The target was an archaeal acylphosphatase.

Target sequence: MQIRAIAIVHGKVQGVGFRAATRALALDLGVKGYVENLSDGTVRVVAEAEEDIMENFLKCIEARELFGKNIVSKMDVTRENATGEFNDFSILR

Starting minibinder sequence: DEEEEEEEKLELLLFTVALIMTMFAQRMAQILRAGLSGEEKRRLLEETFRRMRRVMRDVEEELRAFN

Modelled complex:
Amino acid sequence: MQIRAIAIVHGKVQGVGFRAATRALALDLGVKGYVENLSDGTVRVVAEAEEDIMENFLKCIEARELFGKNIVSKMDVTRENATGEFNDFSILR
Amino acid sequence: DEEEEEEEKLELLLFTVALIMTMFAQRMAQILRAGLSGEEKRRLLEETFRRMRRVMRDVEEELRAFN
Repeated sequence: MQIRAIAIVHGKVQGVGFRAATRALALDLGVKGYVENLSDGTVRVVAEAEEDIMENFLKCIEARELFGKNIVSKMDVTRENATGEFNDFSILR
Repeated sequence: DEEEEEEEKLELLLFTVALIMTMFAQRMAQILRAGLSGEEKRRLLEETFRRMRRVMRDVEEELRAFN
């Protein structure tokens, strides 16, 4: 069953390639949706995938480490039914 | 100060790039080790290269912010 997740990602996540890494992961896993920087310093990820793929995707994002330091401090996730509206994974500018 | 913060962000970006490259390398190794026909391997590798090019453009755009 396809689900949608909307994640608000907190941490040192803007200006460090987080969106590029998220898109790379999404393309590798077959996750559709988009990622964008928000003006408050957070990153929003909107994703659609099968439930088990989605949970893997979200886990990888939350556990992202650089130099043994986790750059994600918390992630607020809302889950809902997928709409099927996405055919790619985009970075919104 | 602002110079120290910019240097930290550049450092994090460079390690992010290394992480991305590692992911693609692991995917390519997976394809080469799979029990697939040569044509299937070539097709999957070509797709992987297309994904890499898209993502490297993303990285280049982020790097421009430091110039």

All structures and effects on binding described here were computed, and none was measured in an experiment.

The first design carried Thr16Val in the binder's first helix, where the threonine hydrogen-bonded to the backbone of target Val16 and lay against target Gly17. It ranked lower than the starting sequence, which remained the reference, meaning the best design so far. Valine kept the Gly17 contact but lost the hydrogen bond, and binder Arg51 lost its own bond to the backbone of target Leu27. Valine is about the size of threonine, so the missing hydroxyl was the likely cause.

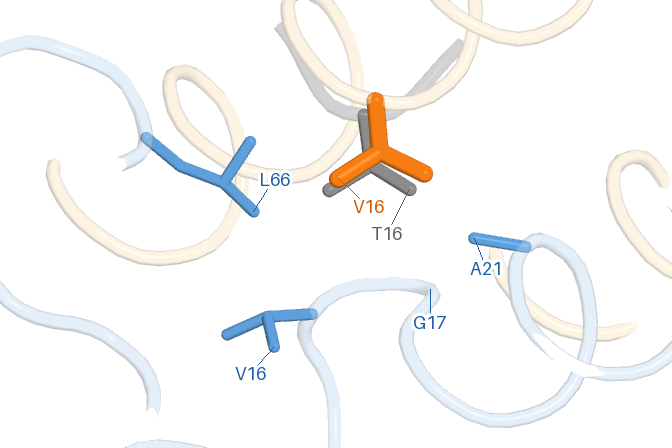
Thr16Val beside target Val16, Gly17, Ala21 and Leu66, with the old side chain in gray, the new one in orange and target residues in blue. The close-ups each come from a single predicted structure, whose polar contacts are dashed; the text goes by what most predictions agree on, which may be fewer bonds.

Glu8Asp shortened a first-helix side chain that only grazed target Lys12. Predicted binding was essentially unchanged, and the substitution was not kept. The aspartate had no consistent partner, while binder Leu19 gained contact with target Leu66. Such a marginal contact at position 8 probably left little to lose.

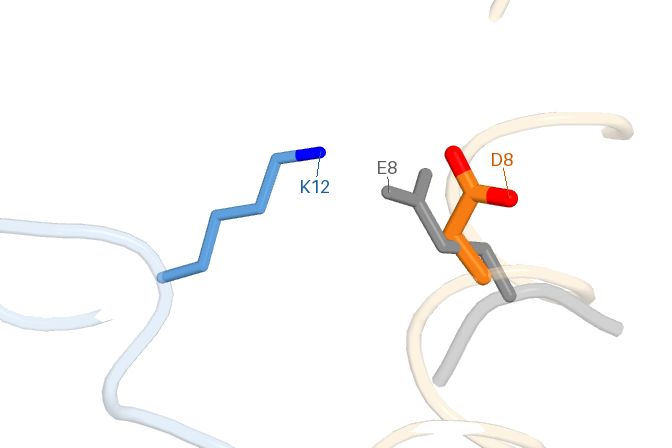
Glu8Asp shown with target Lys12.

Thr16Leu/Met23Phe replaced both the hydrogen-bonding threonine and a first-helix methionine that rested against target Ala24 and Asp28. The design was far inferior by the score, and the binder could not be placed reliably on the target. Two bulkier side chains and a lost hydroxyl may have prevented a close fit, but their effects could not be separated.

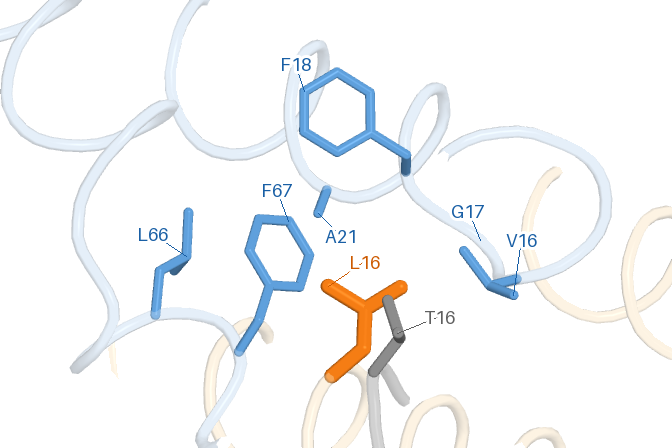
Thr16Leu among target Val16, Gly17, Phe18, Ala21, Leu66 and Phe67.

In the second helix, Arg51Asp replaced an arginine that contacted target Leu27 and hydrogen-bonded to its backbone. Predicted binding improved, and this design became the reference. Asp51 still touched Leu27 without the hydrogen bond, and binder Arg54 lost its contact with that leucine. These losses did not explain the gain. One possibility was that an acid reduced the crowding of positive charge around binder Arg54 and target Arg23.

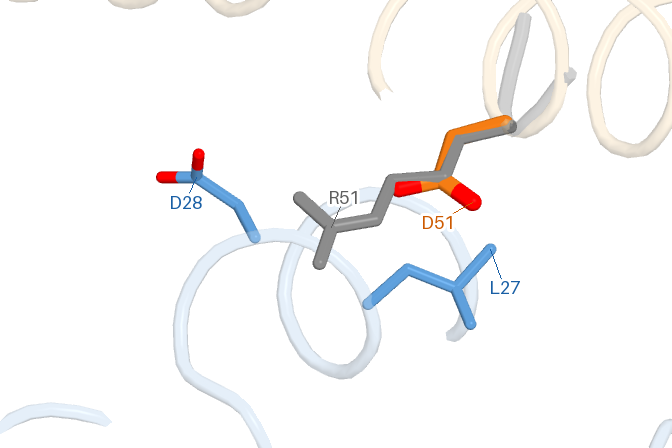
Arg51Asp next to target Leu27 and Asp28.

Val59Glu/Glu62Arg altered two second-helix residues in the new reference. Val59 lightly touched target Ala20. Glu62 formed a salt bridge with target Arg19 and sat against the target loop at Gly15 and Gly17, hydrogen-bonding to the backbone of Gly15 and Val16. The pair ranked far lower and gave no trustworthy model of the complex. Repulsion from target Arg19 or a charge buried beside target Ala20 could each have contributed.

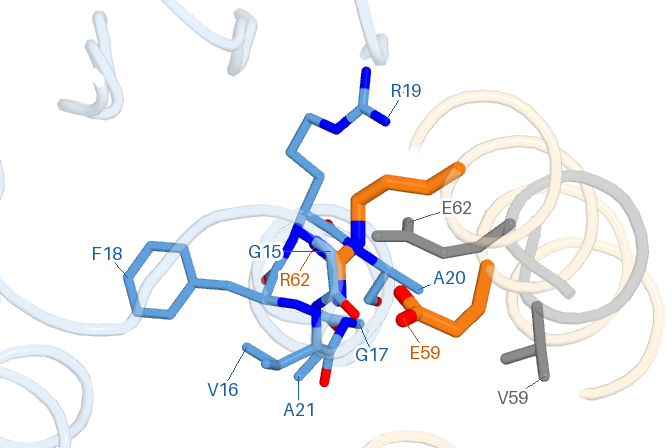
Val59Glu/Glu62Arg laid onto the earlier design's pose, with target residues Gly15 through Ala21.

Leu19Gly removed a first-helix side chain that leaned on target Leu66. The design ranked about level with the reference and was not carried forward. Glycine made no lasting contact with the target, which suggested that the leucine's hydrophobic contact added little.

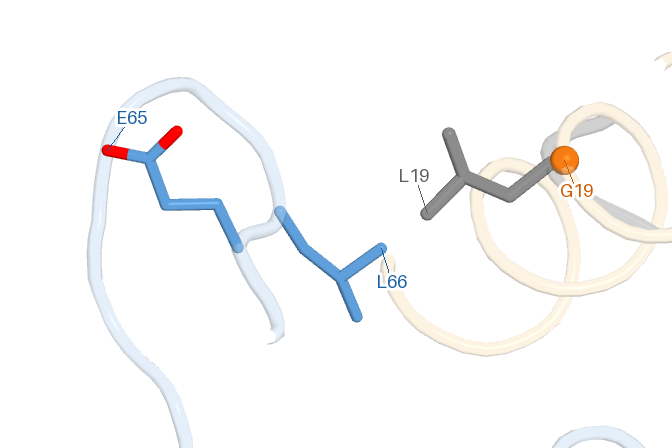
Leu19Gly near target Glu65 and Leu66.

Phe24Asp/Glu62Gly changed a first-helix phenylalanine touching target Ala24, along with the glutamate that engaged target Arg19 and the adjoining loop. Predicted binding was greatly reduced, and the binder's position became uncertain. Glycine could not form the salt bridge, and aspartate put a charge at a nonpolar contact, so either change might have been responsible.

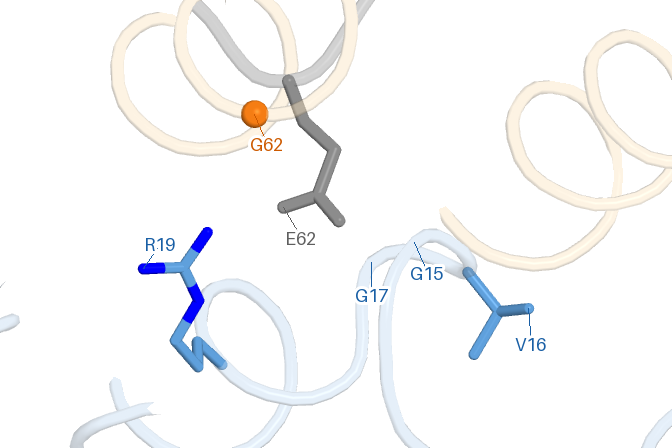
Glu62Gly superimposed on the earlier design's pose, with target Gly15, Val16, Gly17 and Arg19.

Arg54Asp/Asp58Tyr changed a charged cluster on the second helix. Binder Arg54 paired with target Asp88 while lying near the like-charged target Arg23. Binder Asp58 paired with that arginine and touched target Ala20 and Ile91. By the score, the design was much inferior. Asp54 took over the salt bridge to Arg23, and Tyr58 lay against target Arg19 and Ile91. These contacts apparently could not replace the original charge pairing, though neither substitution could be blamed alone.

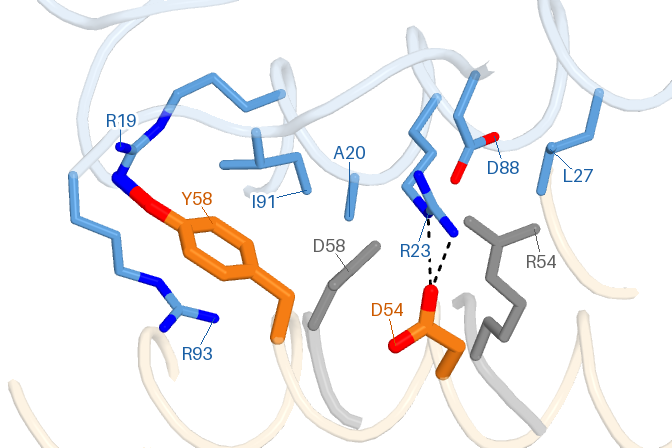
Arg54Asp/Asp58Tyr with target residues including Arg19, Arg23, Asp88 and Ile91.

Glu62Arg was then made on its own, reversing the binder charge that faced target Arg19 and the Gly15 to Gly17 loop. It ranked far below the reference, with no dependable binding arrangement. This substitution was therefore enough for a large loss without Val59Glu, probably because it turned attraction to Arg19 into repulsion.

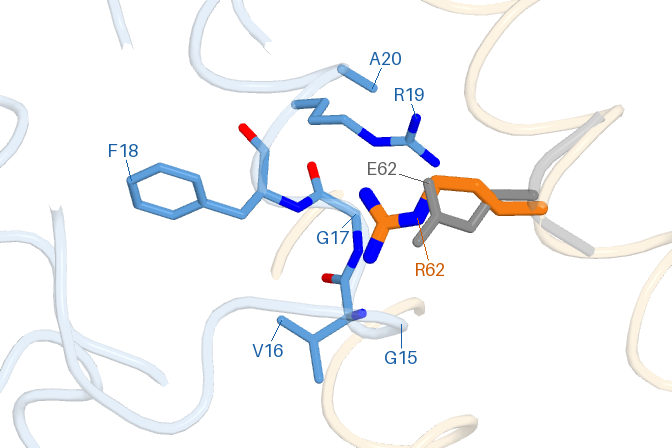
Glu62Arg laid onto the earlier design's pose, beside target residues Gly15 through Ala20.

Leu12Ile/Phe15Glu changed two first-helix residues that both contacted target Leu66 and Phe67, with Leu12 also reaching target Val16. The design was superior by the score and became the reference, retaining Arg51Asp. Ile12 now met target Lys12, Val16 and Ile71, while Glu15 only brushed target Phe67 and Lys69. Binder Glu8 also settled against target Lys12. A better fit along these target loops, or an acid near Lys69, may have helped, but neither substitution was tested alone.

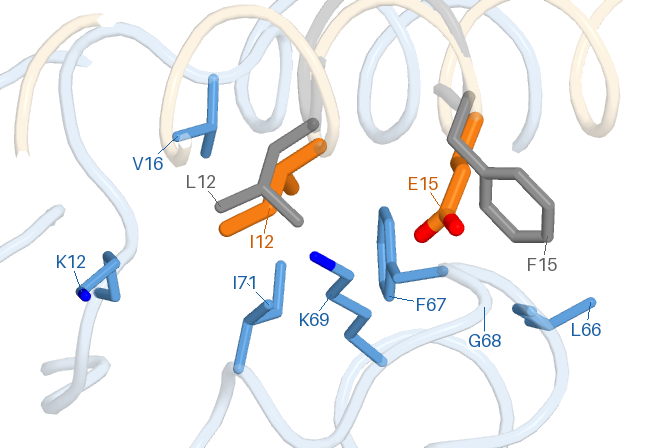
Leu12Ile/Phe15Glu with target residues including Lys12, Val16, Leu66, Phe67, Lys69 and Ile71.

Arg54Asn put a shorter, neutral residue in place of the binder arginine that bridged to target Asp88 near target Arg23. Predicted binding was sharply reduced. The asparagine made only glancing contact with Arg23 and none with Asp88. The salt bridge thus seemed to be worth more than any relief from having two arginines close together.

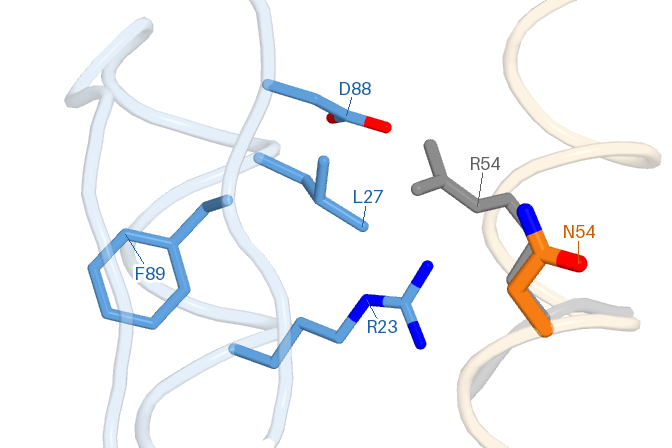
Arg54Asn beside target Arg23, Leu27, Asp88 and Phe89.

Thr16Ile/Arg54Lys replaced the threonine bonded to the backbone of target Val16 and the arginine paired with target Asp88. This design ranked lower. Ile16 touched target Val16, Gly17 and Phe67 without a hydrogen bond, Lys54 formed no salt bridge, and binder Phe24 lost contact with target Ala24. Either missing polar interaction could have mattered. The drop was smaller than with Arg54Asn, hinting that a positive charge at position 54 retained some value.

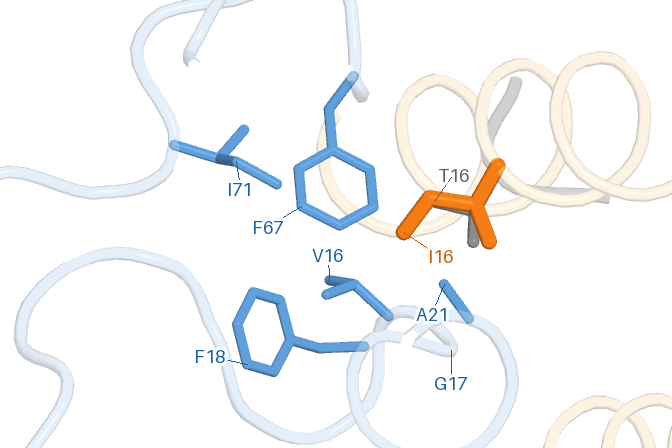
Thr16Ile among target Val16, Gly17, Phe18, Ala21, Phe67 and Ile71.

Near the end of the second helix, Phe66Leu replaced a ring that just skimmed target Gly15. There was no appreciable change in predicted binding, and the reference stood. Leucine touched Gly15 just as faintly, consistent with a peripheral position that did not need an aromatic side chain.

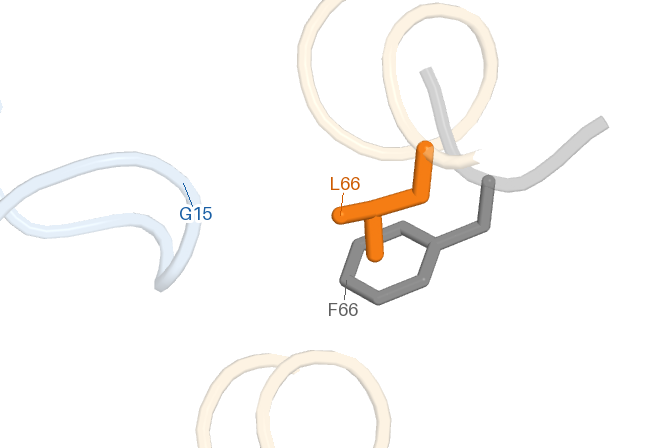
Phe66Leu shown with target Gly15.

Glu11Asp shortened a first-helix acid that had slight contact with target Lys69. The design was comparable by the score and was not adopted. Aspartate kept the charge but had no persistent contact, so reaching Lys69 from this position appeared unimportant.

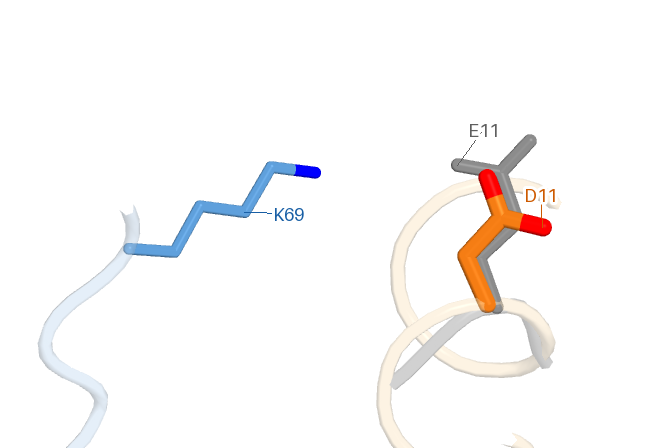
Glu11Asp shown with target Lys69.

Ile12Lys introduced a charge where the binder's isoleucine met target Lys12, Val16 and Ile71. It ranked about the same, and the reference kept isoleucine. The new lysine lay along target Val16, Leu66 and Phe67. Binder Glu11 gained contact with Phe67, and binder Glu15 hydrogen-bonded to that residue's backbone. Meanwhile, binder Glu8 lost its contact and salt bridge with target Lys12, and binder Lys9 left target Val16. The gains and losses plausibly cancelled, with lysine's long carbon chain standing in for a hydrophobic residue.

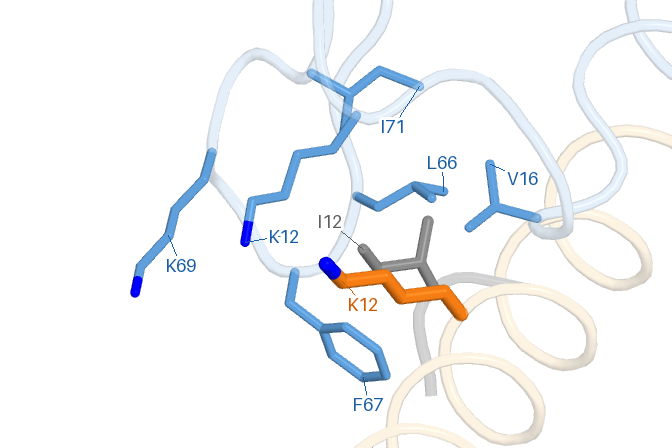
Ile12Lys among target Lys12, Val16, Leu66, Phe67, Lys69 and Ile71.

Glu62Leu exchanged the binder's glutamate for a nonpolar residue of similar size. In this reference, Glu62 touched target Gly15 and Gly17 and paired with target Arg19. The result was far inferior by the score. Leucine still reached the target loop at Gly15 and Val16, but the salt bridge was gone, as was the one between binder Arg27 and target Asp28. Together with the arginine and glycine variants, this pointed to a need for negative charge at position 62.

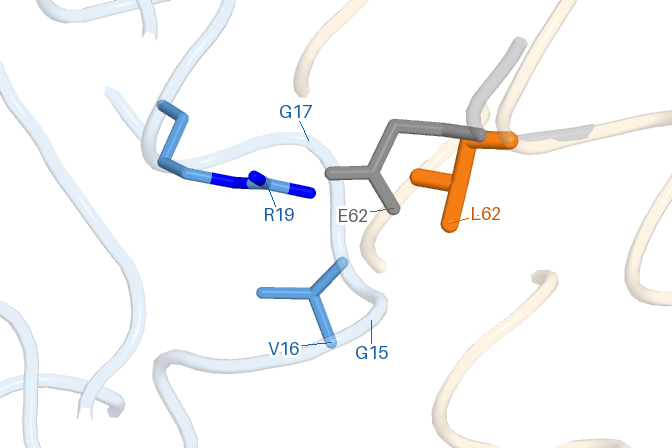
Glu62Leu beside target Gly15, Val16, Gly17 and Arg19.

Val59Lys lengthened and charged a second-helix residue that had only marginal contact with target Ala20. Predicted binding was greatly reduced, and no reliable complex emerged. The valine's sparse contacts did not account for so large an effect. It may have occupied a tight, nonpolar space unsuited to a long charged side chain, which would also fit the design containing Val59Glu.

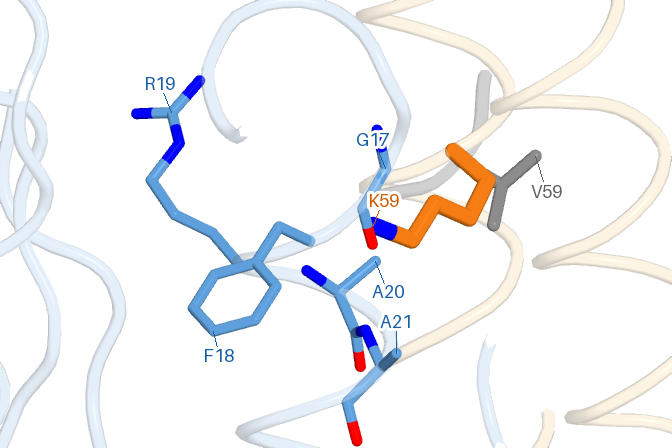
Val59Lys overlaid on the earlier design's pose, with target residues Gly17 through Ala21.

Ile20Leu moved the branch point of a first-helix side chain nestled against target Ala20, Ala21 and Ala24. The design ranked below the reference. Leucine retained only the Ala21 contact, and binder Phe24 also parted from target Ala24. Because the two residues are equal in size and similarly hydrophobic, shape probably determined the fit against these alanines.

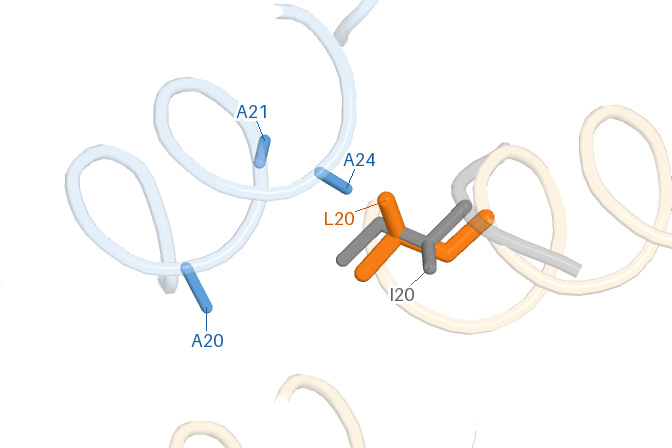
Ile20Leu facing target Ala20, Ala21 and Ala24.

Thr16Ile/Arg27Lys changed the threonine that contacted target Val16 and Gly17 and a first-helix arginine that paired with target Asp28. It was inferior by the score. Lys27 preserved the salt bridge, whereas Ile16 again touched target Val16, Gly17 and Phe67 without hydrogen-bonding. The lost hydroxyl was the likelier cause, since every design lacking Thr16 ranked lower, although a cost from the lysine could not be excluded.

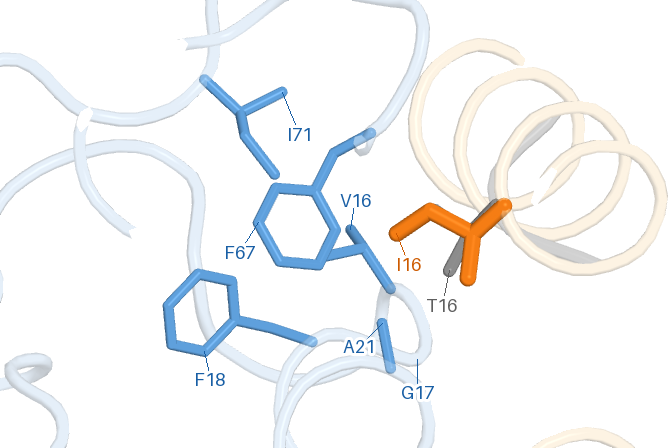
Thr16Ile with target residues including Val16, Gly17 and Phe67.

The best design overall was Leu12Ile/Phe15Glu/Arg51Asp. It ranked far higher than the starting binder, and its interface was predicted with confidence.

Final sequence: DEEEEEEEKLEILLETVALIMTMFAQRMAQILRAGLSGEEKRRLLEETFRDMRRVMRDVEEELRAFN

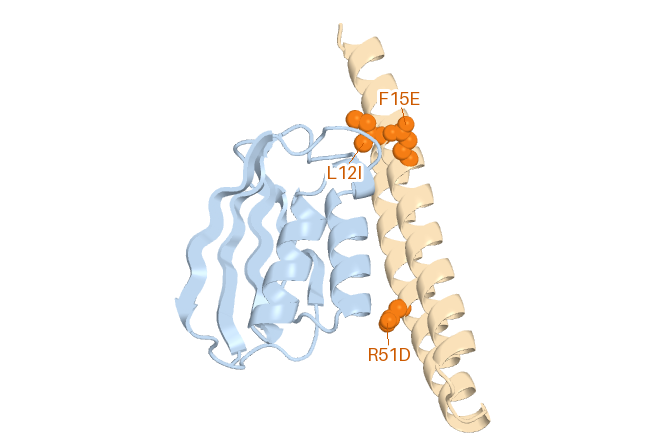
The whole final complex, with the target in pale blue, the binder in pale orange and the side chains of Leu12Ile/Phe15Glu/Arg51Asp as orange spheres.

The predictions favored a binder with a closely fitted nonpolar center surrounded by specific polar contacts. On the first helix, that meant threonine at position 16 to hydrogen-bond to the backbone of target Val16, and isoleucine at position 20 against target Ala20, Ala21 and Ala24. Binder Met23, Phe24 and Val55 also covered target Ala24, and either arginine or lysine at position 27 could pair with target Asp28, though none of these positions was tested alone. On the second helix, the predictions favored glutamate at 62 for target Arg19, arginine at 54 for target Asp88, and a small nonpolar residue at 59. Binder Asp58 paired with target Arg23, but its individual contribution was not isolated.

Aspartate was preferred to arginine at binder position 51, and Ile12 with Glu15 was preferred to the original pair. Binder positions 8, 11, 12, 19 and 66 each tolerated a single substitution with little predicted effect. The changes to avoid, by these predictions, were removing the hydroxyl at 16, altering the branching at 20, giving up the salt bridge at 54 or 62, and placing a long charged side chain at 59.